User: The target is a DinB superfamily protein from Bacillaceae.

Target sequence: MTKEEIRQAHLGYLNWIDSLSKLNEEKANTPYKTGKWSPNEIIMHLAEWDRFTLVQRIPSMREGEKLEAFPNFEAFNAKAATLAHEQTFKETLSYAKQQRQKIMEQLEAITEVEWDKVFYIGDHKETIRNYFTSFVEHDYHHRVQISTE

Starting minibinder sequence: MMTLEELKEIYERRKEELREEFAKELGGEEGEENLFEYEPYLAAINALRAVYNYLKAKIEKNQ

The two are predicted to dock like this:
């Protein structure tokens, strides 16, 4: 994806988050399918990975550094679900919006040259472009799980 | 010669196949939720994107 395509996808994400305010708290805390997360858990999952990326990834990506491997994702995702249970869906939406807005601000500062600079997550070779292309695909994966009807 | 539309259809299908394959490795439907933080999947999808972009550019030069 181009930098502009990724920016537009993040704007679409923010609009999508706003549209979810019409879900009541009961529906937002009901699993979308047996054995799956609720909308509240899904949004908190996205928001916590946004926070991790903002704090632990973006500064080091720009320096072309070797970053630590991904954390234990099962434990990370279980903690995000617990955090979702400790607040309302409206609070989760507000938090998710704030995290994504901070990511967008950081991405605006990244130059075209930096977008394709190689860095590493553990032994995994990556670029900022590929990292955020997968971010956008992850967003769409979860968007189809949340019905507003 | 393959069209850009045919190439894109193959690419989108292959992405879905990769996700299904790696989700099975991670525990099926529950594994889908961890896929985007799974480094082997990220390496595979990056390789698929590189191949797609190469073939797309080759087709565009022959048009």

Advisor: All structures and binding effects here are computed, not measured, and may be mistaken.

User: What does E39D + L42K do to the binder?

Advisor: Predicted affinity is lower, and the candidate has no reliable docked position. In the binder's third helix, Glu39 and Leu42 both lie against target Phe70 and His124, with Glu39 also hydrogen-bonding to Phe70's backbone. A shorter acid and a new charge may suit this aromatic patch poorly, though their effects can't be separated.

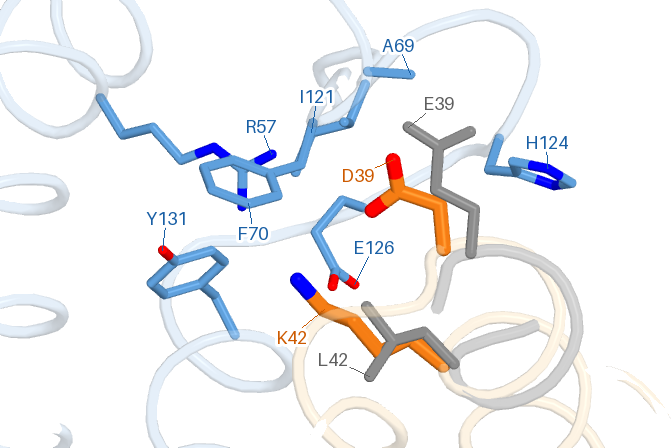
E39D + L42K near target Phe70 and His124, with old side chains gray, new ones orange and target residues blue. Only one of the repeated predictions is pictured each time, with dashes for its possible hydrogen bonds; only those that persist from model to model count as bonds in the text.

User: What about Y38I?

Advisor: It is computed to be strongly unfavorable. The binder's loop residue Tyr38 only grazes target Phe73, yet isoleucine leaves the binding mode uncertain. So slight a contact doesn't explain the loss; the ring may support the loop's shape.

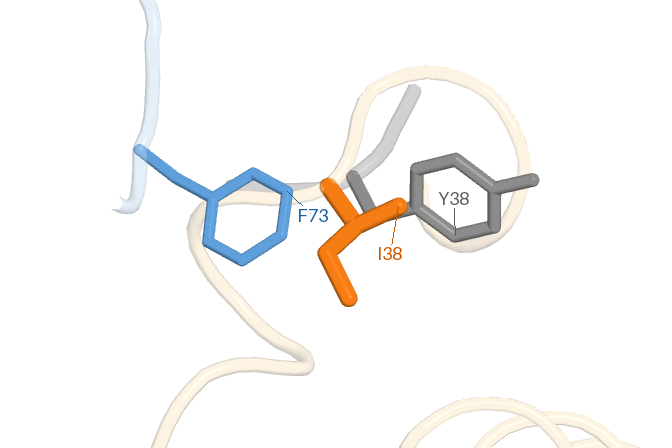
Y38I beside target Phe73.

User: And R49K?

Advisor: Predicted affinity is much lower, with no dependable complex. From the binder's third helix, Arg49 touches target Thr133, hydrogen-bonds to Ser134 and forms a salt bridge with Glu137. Lysine keeps the charge but probably can't match arginine's reach and spread of hydrogen-bond donors.

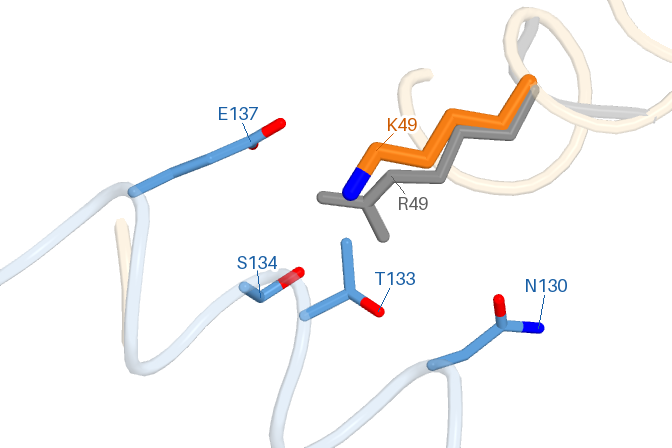
R49K overlaid on the parent's pose, near target Thr133, Ser134 and Glu137.

User: How does E33D fare?

Advisor: Predicted affinity is higher. In the binder's second helix, Glu33 contacts target Trp37 and hydrogen-bonds to Gln145. Aspartate keeps both, adding contact with target His142 and a hydrogen bond to His141. The shorter acid seems to fit these histidines better, although binder Glu29 and Glu32 lose contacts. This becomes the parent sequence.

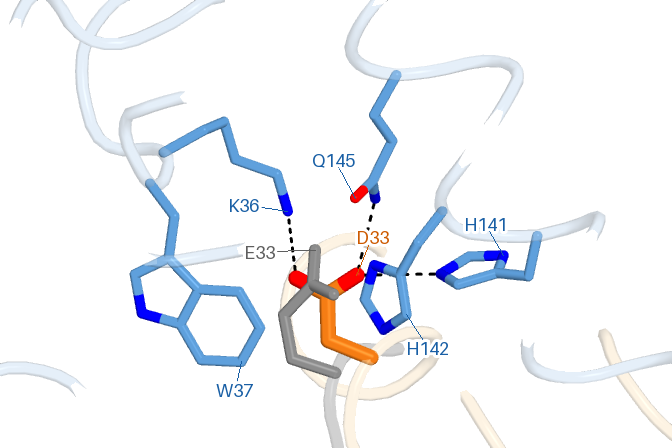
E33D among target Trp37, His141, His142 and Gln145.

User: What happens with E37G + N46S?

Advisor: The pair is computed to be unfavorable. Binder Glu37, in the loop, rests against target Trp49, Phe70 and Phe73, which glycine hardly reaches. In the third helix, Ser46 keeps Asn46's hydrogen bond to target Glu126 but loses Asn130 and the Lys125 backbone. Either shortening could be responsible.

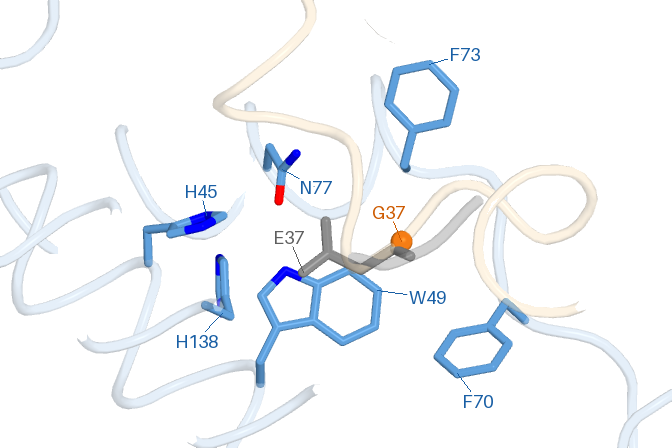
E37G near target Trp49, Phe70 and Phe73.

User: And E32D?

Advisor: Predicted affinity is lower. Binder Glu32, in the second helix, skims target His141, whereas aspartate sits against it and makes a hydrogen bond. Binder Lys15 loses some contact with target Glu137, but the contacts don't clearly account for the result.

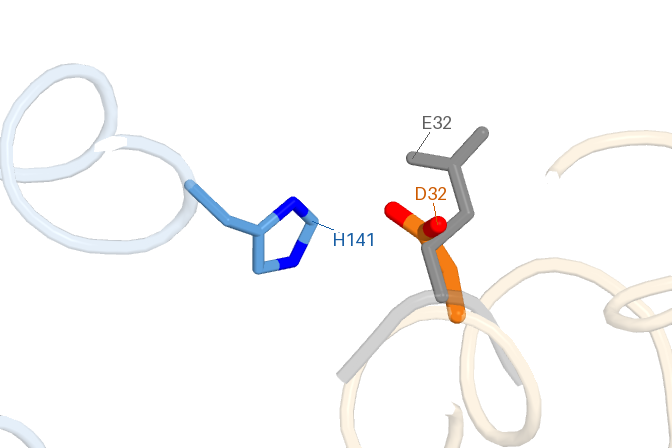
E32D beside target His141.

User: What does Y38V + A43Y give?

Advisor: A much lower predicted affinity, without a trustworthy pose. Binder Tyr38 and third-helix Ala43 only brush target Phe73 and His124, respectively. Losing the loop's ring may hurt, as with isoleucine, or the new tyrosine may crowd the interface.

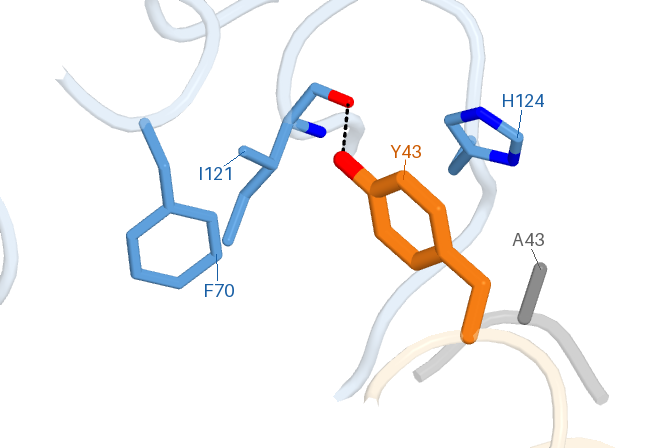
A43Y near target Phe70, Ile121 and His124.

User: How about E32R + E39P?

Advisor: This candidate is computed to be favorable and becomes the parent sequence. Binder Arg32, like the glutamate, scarcely meets target His141. Pro39 gives up Glu39's contacts with target Phe70, keeps Ala69 and adds His124. Proline may steady the start of the third helix while offering a nonpolar surface, but neither substitution is tested alone.

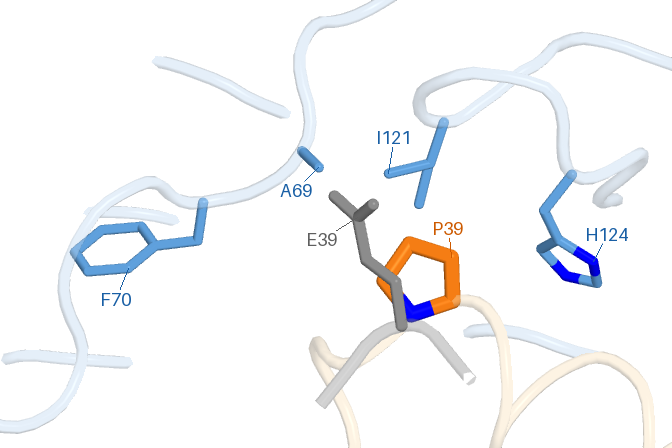
E39P near target Ala69, Phe70 and His124.

User: What is the effect of D33W?

Advisor: Predicted affinity is far lower. Tryptophan still touches target Trp37 and His142 and adds Ile42, but loses Asp33's hydrogen bonds to His45 and His141. Binder Arg19 also loses its salt bridge to target Glu137. Bulk appears to be a poor trade for these polar interactions.

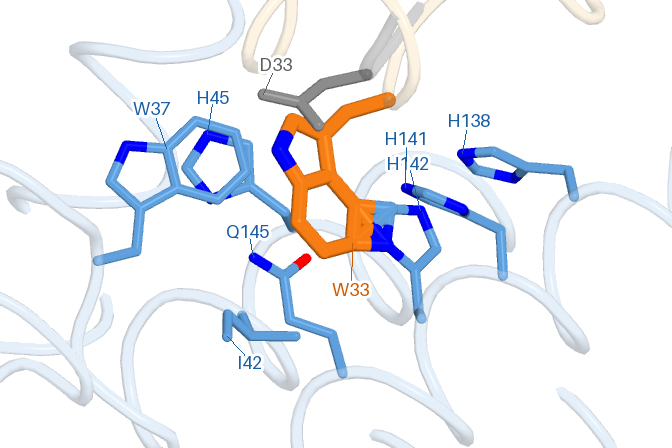
D33W among target Trp37, Ile42, His45, His141 and His142.

User: And L26F + L42I?

Advisor: Together they are computed to be highly unfavorable, and the binder's placement becomes unclear. Its first-helix Leu26 lies against target Phe73, and Leu42 against His124. Both replacements are hydrophobic, so shape may be the problem at either site.

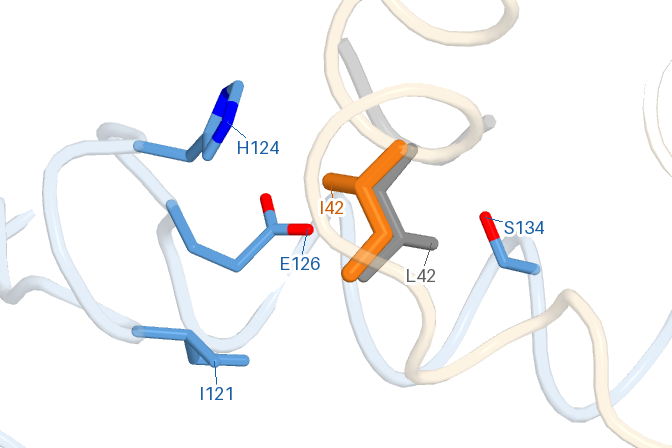
L42I near target Ile121, His124 and Glu126.

User: What about L26Q?

Advisor: Predicted affinity is much lower. Glutamine still meets target Phe73, so no lost contact explains it. A polar amide is presumably a poorer partner for that ring than leucine.

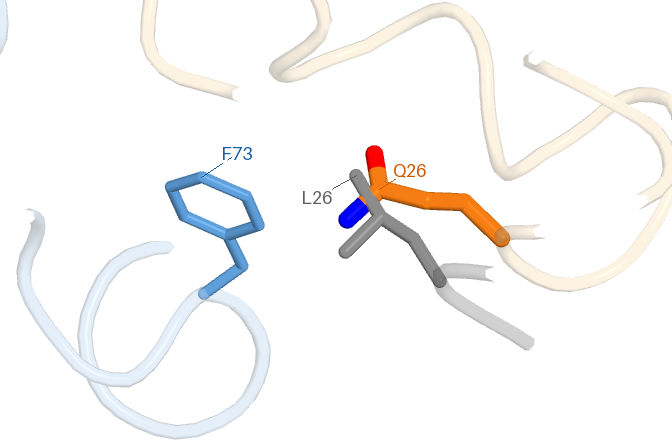
L26Q beside target Phe73.

User: How does R19L + D33N compare?

Advisor: It is computed to be very unfavorable. In the binder's first helix, Leu19 loses Arg19's salt bridge to target Glu137 and finds no lasting partner. Asn33 retains aspartate's contacts and hydrogen-bonds to target Gln145. The lost bridge is the visible change, but neutralizing position 33 could also matter.

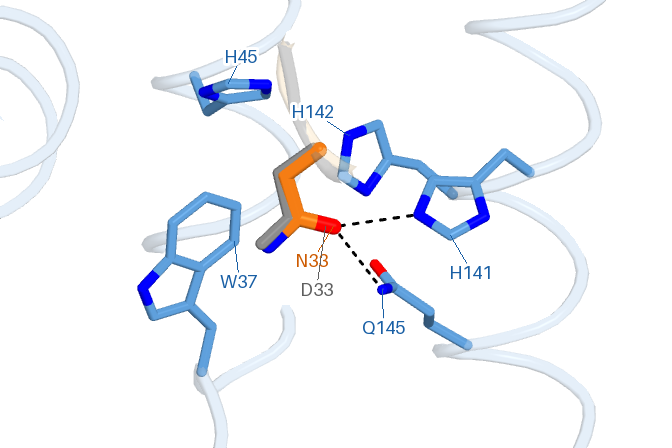
D33N among target Trp37, His141, His142 and Gln145.

User: And Y38F?

Advisor: Predicted affinity is lower. Binder Tyr38 now sits against target Phe73, and phenylalanine does too. With isoleucine's larger loss in an earlier parent sequence, this suggests that both ring and hydroxyl help, though the contacts show no role for the hydroxyl.

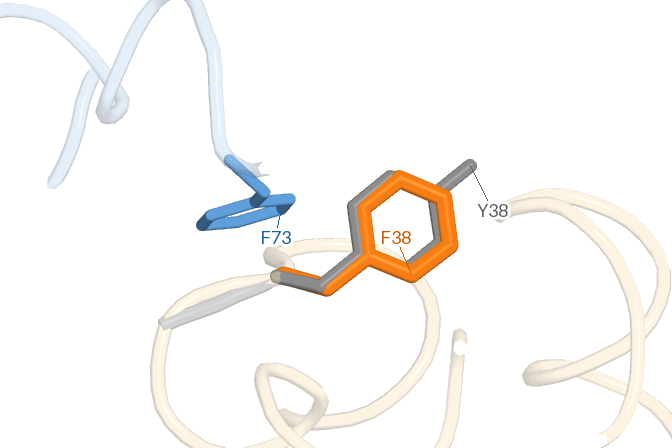
Y38F beside target Phe73.

User: What does F36S do?

Advisor: It is computed to be severely unfavorable, leaving no well-defined complex. Phe36, in the binder's loop, nestles among target Trp49, Tyr131, Ser134, Phe135 and His138. Small, polar serine would probably leave this largely aromatic pocket unfilled.

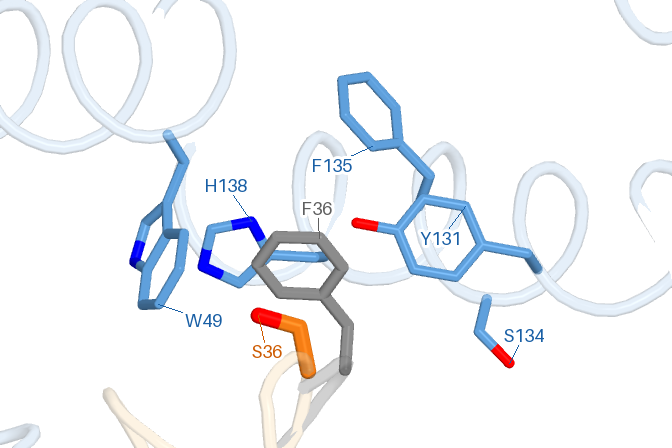
F36S overlaid on the parent's pose, among target Trp49, Tyr131, Phe135 and His138.

User: What about E37R + R49K?

Advisor: Predicted affinity is far lower, and the docking is unreliable. Binder Glu37 here contacts target Trp49 and Phe73, hydrogen-bonds to Tyr131 and pairs with Arg57, which could repel an arginine. However, R49K alone already caused a large predicted loss, so E37R's share is unknown.

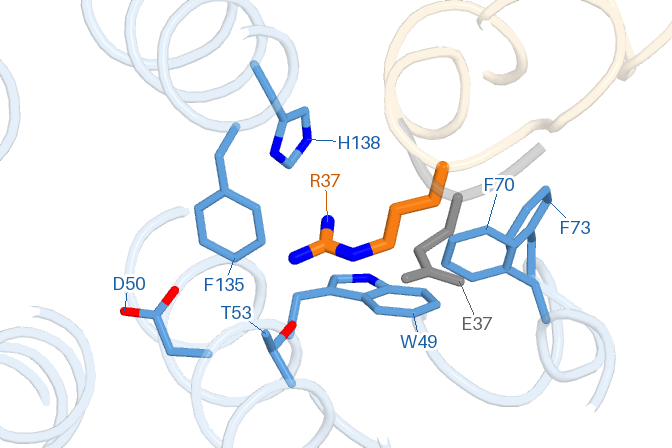
E37R near target Trp49, Phe70 and Phe73.

User: And K15E + L42I?

Advisor: The combination is computed to be strongly unfavorable, with no credible pose. Binder Lys15, in the first helix, forms a salt bridge with target Glu137, which glutamate would likely repel. Ile42 may also fit target His124 less well than leucine.

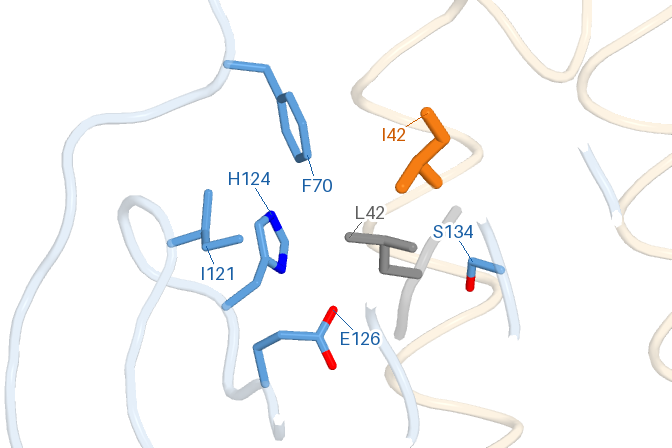
L42I near target Phe70, His124 and Glu126.

User: How does E37M + N53E + N62A fare?

Advisor: Predicted affinity is higher, so all three are kept. Binder Met37 gives up glutamate's interactions with target Arg57 and Tyr131, keeps Trp49 and Phe73, and gains Phe70. A flexible, nonpolar chain plausibly suits these rings. Third-helix positions 53 and 62 have no persistent target contact before or after, but could contribute indirectly.

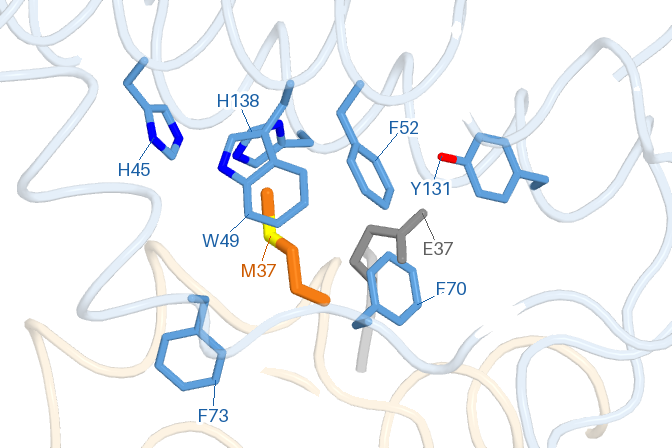
E37M among target Trp49, Phe70 and Phe73.

User: Which design is best overall, and what does this target want?

Advisor: That last candidate, which carries E32R + E33D + E37M + E39P + N53E + N62A. Its predicted affinity is much higher than the starting design's, and its interface is modelled with confidence.

Final sequence: MMTLEELKEIYERRKEELREEFAKELGGEEGRDNLFMYPPYLAAINALRAVYEYLKAKIEKAQ

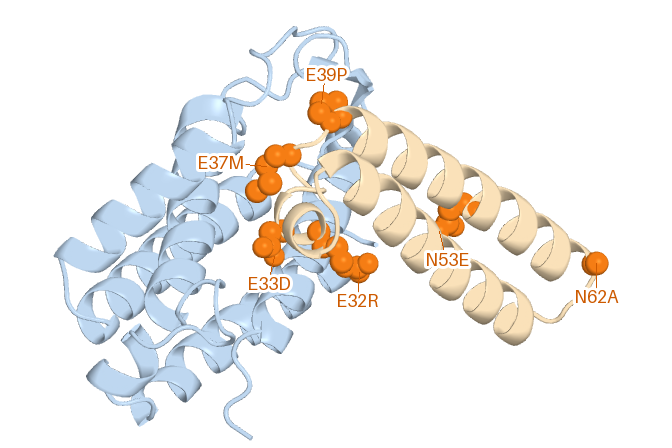
The final complex, with the target pale blue, the binder pale orange and side chains that differ from the start as orange spheres.

The predictions favor nonpolar side chains against the target's aromatic surfaces: binder Phe36 at His138, Leu26 at Phe73, and Tyr38 alongside in the loop. Binder Met37 at Trp49, Phe70 and Phe73, and Pro39 and Leu42 at Phe70 and His124, fit this pattern, though those positions only ever change alongside others.

Around them, the predictions favor precise polar partners: a short acid at binder position 33 for target His141 and Gln145, and positive charge for target Glu137, from binder Lys15 and specifically arginine at 49. Binder Asn34 and Asn46 hydrogen-bond to target Asn77 and Glu126, respectively.

In the binder, the predictions argue against shrinking Phe36, replacing Tyr38, making position 26 polar, adding bulk at 33 or removing positive charge near target Glu137. Even conservative substitutions such as R49K and E32D are computed to be unfavorable.